# Substitutions in a minibinder against phosphoserine phosphatase

Our target is phosphoserine phosphatase from Bacillota.

Target sequence: MNVYDWDKTIYDGDSSIDFYKHCLKKYPSISKYWPRQMRAMSQYKRRKITKTEMKTVFYEYFQSIPNIGQEVQIFWDENEHKIKSWYYDQKRDDDLIISASPDFLLRPMMNKLGIALIASDVNPLSGENMQENCYGPEKVRRMKLEYDINEMEEFYSDSYSDDPLAQFAQKSYLVKGDERLPW

Starting binder sequence: SSARTNFLIREFKKVMEQMAAIIAAARRRGSITKKQERELKRLFDLGMPLAAMILRRLFSGKDDDDN

The two are predicted to dock like this:
């Protein structure tokens, strides 16, 4: 099986940030979360809170989105075109996407693509992270719960932050735009 | 760098402070003028891309370049 990161790897952008921009344009009132979001970003920069805690505050805006499940569908209708064409050229039905982005955000697209997903367990109503952010070494832990990690063939990511997982693949590739370079 | 992220956070804070001042003035008056509405929209349009740039840097881990 082949394993891929999502954001900046297969998806040309960051899906969490793109979804935020989508929601902000459609529901401008969610800018009311900006003071609290700004405080959390500053606290994170000052090392007073973790990145996971900062992301939890950032996701609080989900509470103000009417029917967030439907909004995610609309978002993908508008942004599916940002999935890179080279992925479709090599796609297999047994592919796994492993991502730090919220599971509920990616799940509808993964279902449409017919491929498996491991992602951050974020509550779509509260924005709360229910487990550790699916990033770096946590990707290894999460994959081992469901798969024989030593059977991973190829691994694709845009960032060396995925090195803990990449070490288990038979071959790993660094993705830069549409290029797949040796890891 | 951390310096660029800190700069973006400062600029975003300035946007929010200016919006708050306009809102406070409108509340004291009991109404919002068309000039105030236009300025709030301008500040919102400025704040949205600033927020996105800050988040991209903080979520990506690129801010790890600073010691």
């Amino acid at each position: 099986m082949n394993v891929y990161d999502w954001d900046k790897t297969i998806y040309d952008g960051d899906s969490s940030i793109d979804f935020y921009k989508h929601c902000l344009k459609k529901y401008p009132s969610i800018s009311k979360y900006w003071p609290r979001q700004m405080r959390a970003m500053s606290q994170y920069k000052r090392r007073k809170i973790t990145k996971t805690e900062m992301k939890t505050v950032f996701y609080e805006y989900f509470q103000s989105i009417p029917n967030i499940g439907q909004e995610v569908q609309i978002f993908w209708d508008e942004n599916e075109h940002k999935i890179k064409s080279w992925y479709y050229d090599q796609k297999r039905d047994d592919d796994l996407i492993i991502s730090a982005s919220p599971d509920f955000l990616l799940r509808p697209m993964m279902n449409k693509l017919g491929i498996a997903l491991i992602a951050s367990d974020v509550n779509p109503l509260s924005g709360e992270n229910m487990q550790e952010n699916c990033y770096g070494p946590e990707k290894v832990r999460r994959m081992k719960l469901e798969y024989d990690i030593n059977e991973m063939e190829e691994f694709y990511s845009d960032s060396y932050s995925d090195d803990p997982l990449a070490q288990f693949a038979q071959k790993s590739y660094l993705v830069k735009g549409d290029e797949r370079l040796p890891w | 760098s951390s310096a660029r992220t800190n700069f973006l956070i400062r600029e975003f804070k300035k946007v929010m402070e200016q919006m708050a001042a306009i809102i406070a003035a409108a509340r004291r008056r009991g109404s919002i003028t068309k000039k105030q509405e236009r300025e709030l929209k301008r500040l919102f349009d400025l704040g949205m891309p600033l927020a996105a740039m800050i988040l991209r840097r903080l979520f990506s881990g690129k801010d790890d370049d600073d010691n």

Every structure and effect we discuss is a computed prediction, with no experimental test behind it.

## F to N at position 12

We begin with F to N at position 12, which the calculation strongly disfavors. In the parent sequence, this phenylalanine on the binder's first helix lies against the target's W34 and M38. With asparagine, the binder cannot be placed reliably. A small polar amide is probably a poor partner for those hydrophobic side chains, and F12 stays.

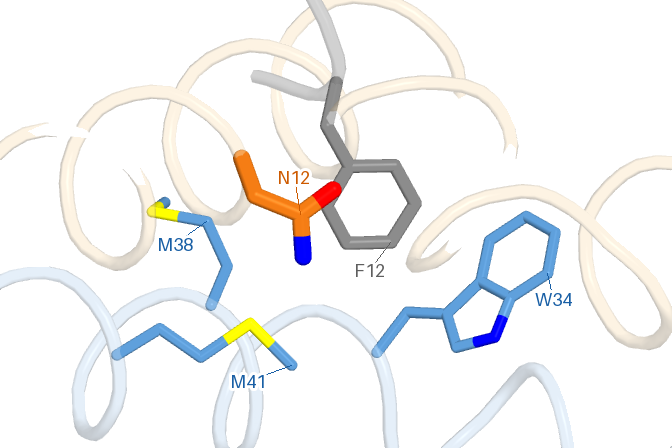
F to N at position 12, overlaid on the parent pose, with the old side chain gray, the new one orange, and target W34, M38 and M41 blue. Each close-up shows one of several predicted models, with close polar atoms joined by dashes; the text follows the consensus of the predictions, so the two can differ.

## R to I at position 56

On the second helix, R to I at position 56 is also heavily disfavored. The arginine rests against target I17, so you might expect a hydrophobic replacement to suit it, yet no dependable complex emerges. Perhaps the site needs a polar side chain, or tolerates branching near the backbone poorly.

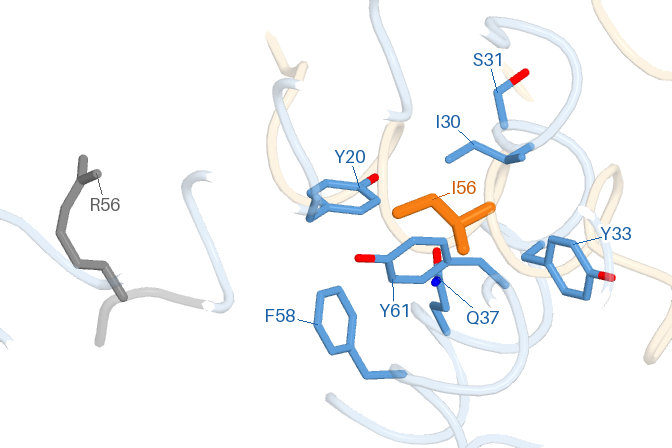
R to I at position 56, overlaid on the parent pose, with target residues including Y20, Y33 and F58.

## G to K at position 47

The calculation strongly disfavors G to K at position 47. This second-helix glycine only grazes target W34, and the lysine mutant has no convincing docked arrangement. There may be too little room for a long, charged side chain so near the tryptophan.

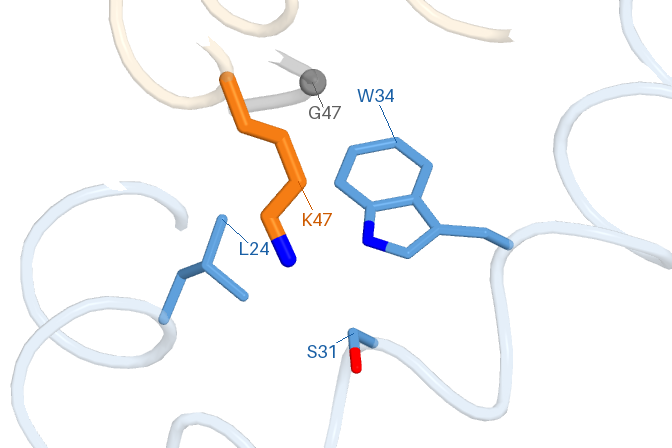
G to K at position 47, with target L24, S31 and W34.

## I to F at position 9

I to F at position 9 is favored, and this mutant becomes the parent sequence. From the first helix, isoleucine hardly reaches the target's S42 and K45, while phenylalanine settles against both, along with M38 and M41. The larger ring plausibly covers surface that was left open.

The neighbors adjust too. Binder N6 takes over from S2 in hydrogen bonding to target K45, and binder L58 loses contact with that lysine. Binder F59 gains a backbone hydrogen bond to target K51.

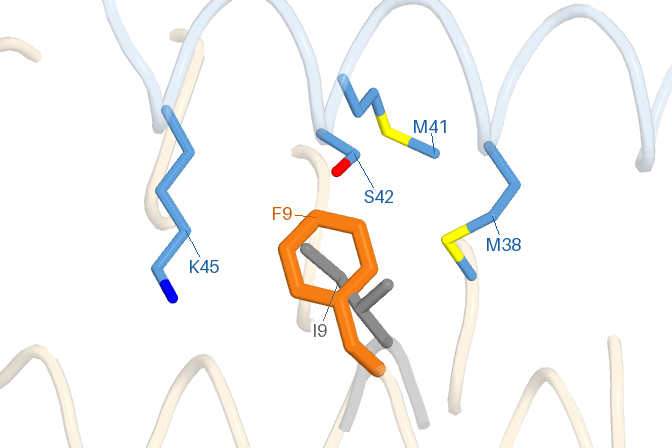
I to F at position 9, with target M38, M41, S42 and K45.

## M to I at position 16

The calculation also favors M to I at position 16, so we carry it forward alongside F9. Both side chains meet the target's W34, P35 and M38 from the first helix, and the contacts alone don't explain the gain. One possibility is that the less flexible isoleucine gives up less freedom on joining this patch.

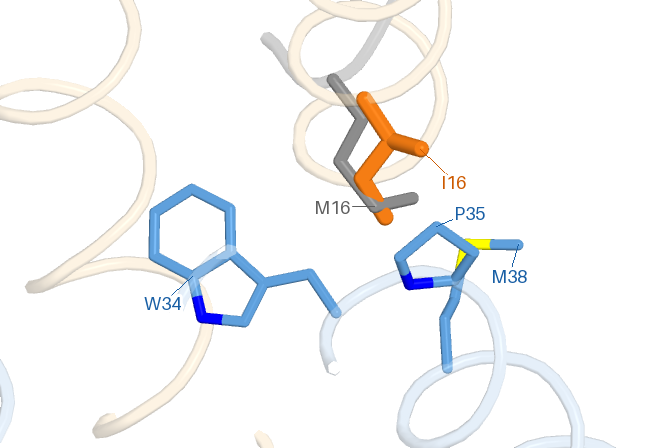
M to I at position 16, with target W34, P35 and M38.

## K to R at position 13

K to R at position 13 is neither favored nor disfavored. Either residue leans on target M38 from the first helix, presumably through its hydrocarbon stem. Elsewhere, binder M48 picks up target K21, while binder R56 comes near the similarly charged target K8. These shifts may offset each other, and the parent sequence keeps its lysine.

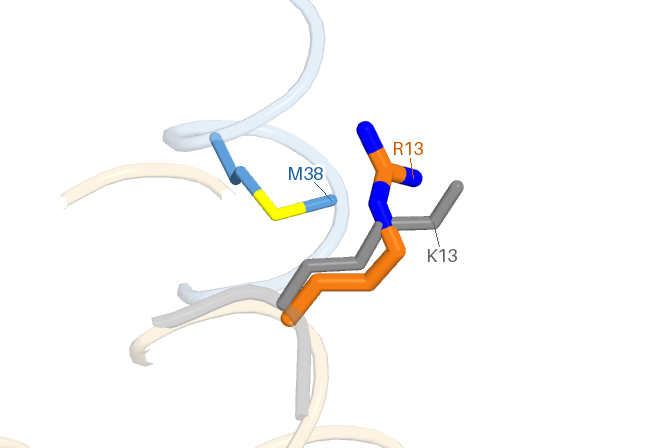
K to R at position 13, with target M38.

## F to I at position 12

F to I at position 12 is disfavored by a wide margin. Where phenylalanine covers target W34 and M38, isoleucine leaves us without a trustworthy complex, just as asparagine does. Hydrophobicity alone therefore seems insufficient, and the ring's size or flat shape probably matters.

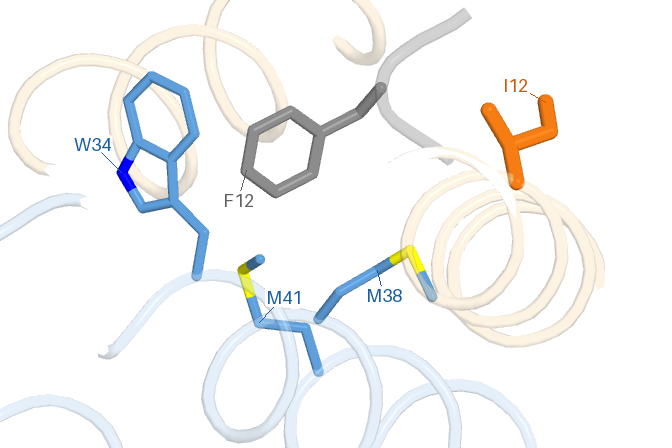
F to I at position 12, overlaid on the parent pose, with target W34, M38 and M41.

## S to T at position 60

The calculation is indifferent to S to T at position 60. In the loop after the second helix, serine brushes the target's K8, K51 and Y135, and threonine brushes only K8. Neither appears to contribute much, and the serine remains.

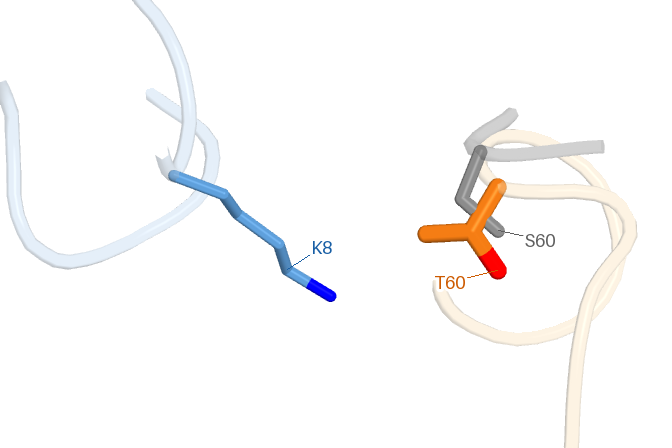
S to T at position 60, with target K8.

## F to I at position 44

The mutant with F to I at position 44 is strongly disfavored. This second-helix phenylalanine spreads across the target's L24, P28, S31 and W34, whereas with isoleucine the binder's placement becomes uncertain. A side chain that branches at its first carbon may fit this surface, or this stretch of helix, badly.

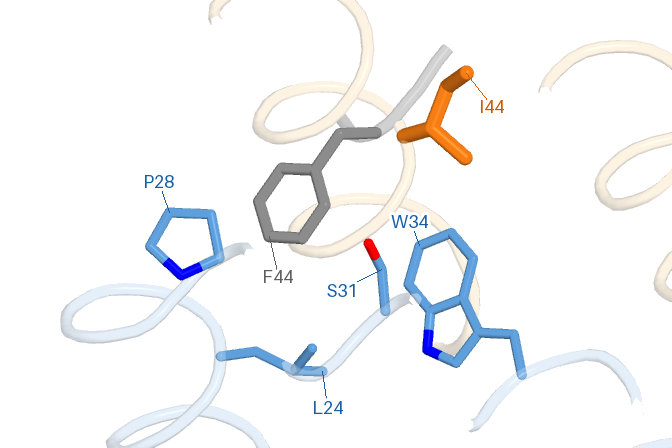
F to I at position 44, overlaid on the parent pose, with target L24, P28, S31 and W34.

## A to G at position 51

A to G at position 51 comes out about even. The alanine, on the second helix, just skims target Y20 and W34, and glycine makes no lasting contact. The methyl group seems to add little, and the parent sequence is unchanged.

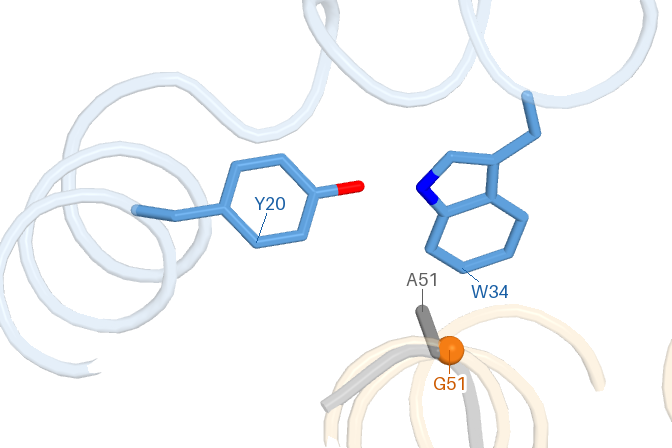
A to G at position 51, with target Y20 and W34.

## R to D at position 56

R to D at position 56 is favored by the calculation and joins F9 and I16 in the parent sequence. Arginine's contact with target I17 gives way to a salt bridge between aspartate and target K8, and binder M48 gains contact with target K21.

The likely reason is that a negative charge complements the nearby lysine. Recall that isoleucine is heavily disfavored here. Together, these mutants suggest a site that wants a polar residue, preferably an acidic one.

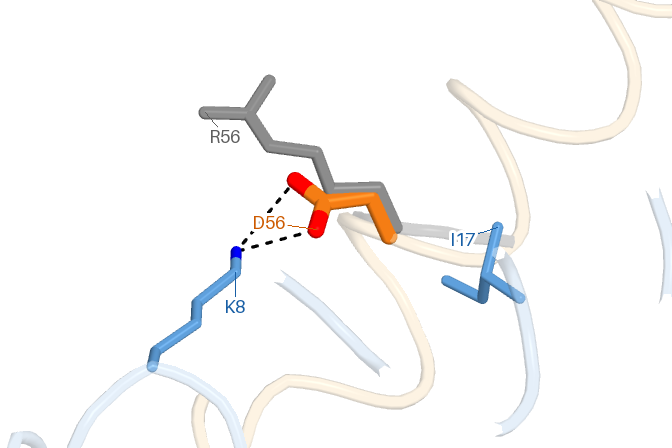
R to D at position 56, with target K8 and I17.

## L to W at position 58

With L to W at position 58, we get a sharply disfavored mutant. Late in the second helix, leucine nestles against target M41, Y44 and M54 and makes a backbone hydrogen bond to target K51. Tryptophan keeps all of this and adds target K45. Binder M48 and L55 even gain contacts with target W34 and M54, respectively.

But consider the rest of the interface. Binder F9 and K13 lose target M38, binder I16 loses target P35, and binder D56 sits near another negative charge, target D14. The bulky indole may shift the binder at the first helix's expense. We keep L58.

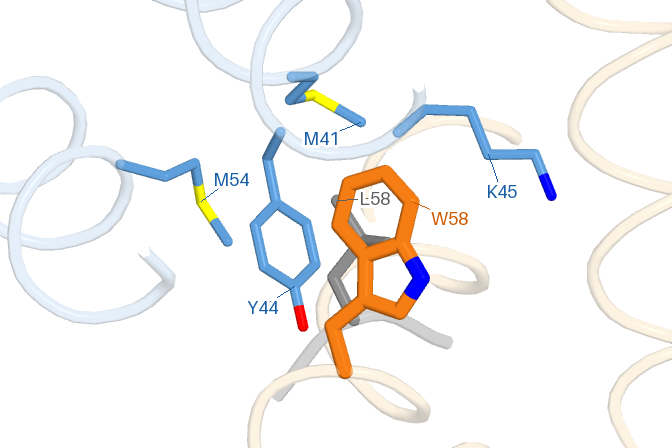
L to W at position 58, with target M41, Y44, K45 and M54.

## F to L at position 44

The calculation treats F to L at position 44 as roughly neutral, so F44 stays. Leucine holds on to target P28 and W34 while giving up L24 and S31. An aromatic ring is apparently optional here. Since leucine and isoleucine are the same size, their very different outcomes point to shape or helix preference.

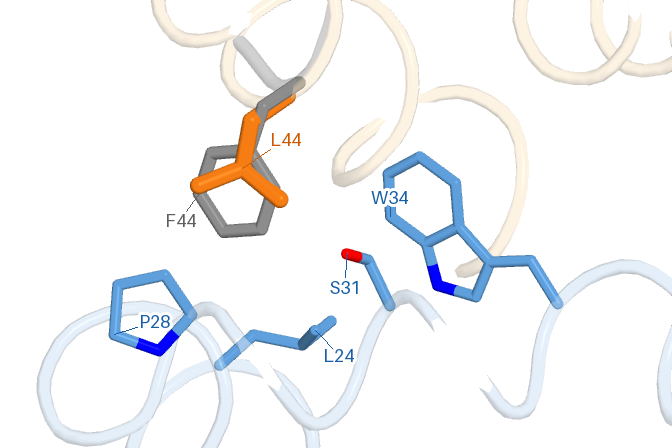
F to L at position 44, with target L24, P28, S31 and W34.

## I to L at position 54

I to L at position 54 makes no appreciable difference and is not carried forward. Both residues reach target M41 from the second helix, which suggests that this contact accepts either branching pattern.

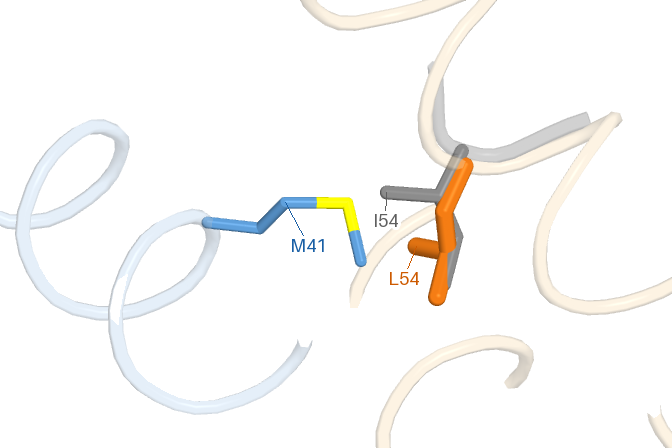
I to L at position 54, with target M41.

## D to Q at position 66

For D to Q at position 66, the calculation shows no clear preference. Neither residue engages the target consistently from the binder's terminal loop, which probably explains why removing the charge matters so little. The aspartate stays.

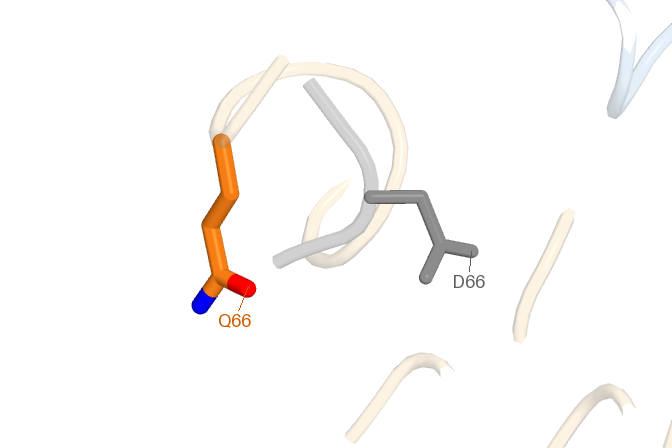
D to Q at position 66, with the parent binder overlaid on the mutant pose and no target residue near enough to draw.

## What this target wants from a binder

The best design overall combines I to F at position 9, M to I at position 16 and R to D at position 56. The calculation strongly favors it over the start and predicts its interface with confidence.

Final binder sequence: SSARTNFLFREFKKVIEQMAAIIAAARRRGSITKKQERELKRLFDLGMPLAAMILDRLFSGKDDDDN

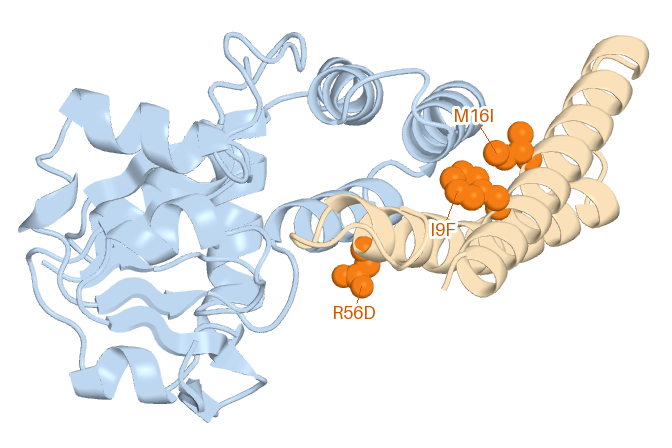
The whole final complex, with the target pale blue, the binder pale orange, and the side chains that differ from the start as orange spheres.

The predictions favor a pair of helices covering the target's hydrophobic surface around W34, M38 and M41. On the binder's first helix, that means phenylalanine at positions 9 and 12, and isoleucine over methionine at 16. On the second, it means phenylalanine or leucine at 44, isoleucine or leucine at 54, leucine at 58, and aspartate at 56 to pair with target K8. Binder M48, L55 and F59 extend the modelled hydrophobic interface, though no substitution here tests them.

The modest changes at binder positions 13, 51, 60 and 66 are tolerated without benefit. The predictions advise against giving up the ring at 12, putting isoleucine at 44 or 56, replacing glycine 47 with lysine, or enlarging leucine 58 to tryptophan.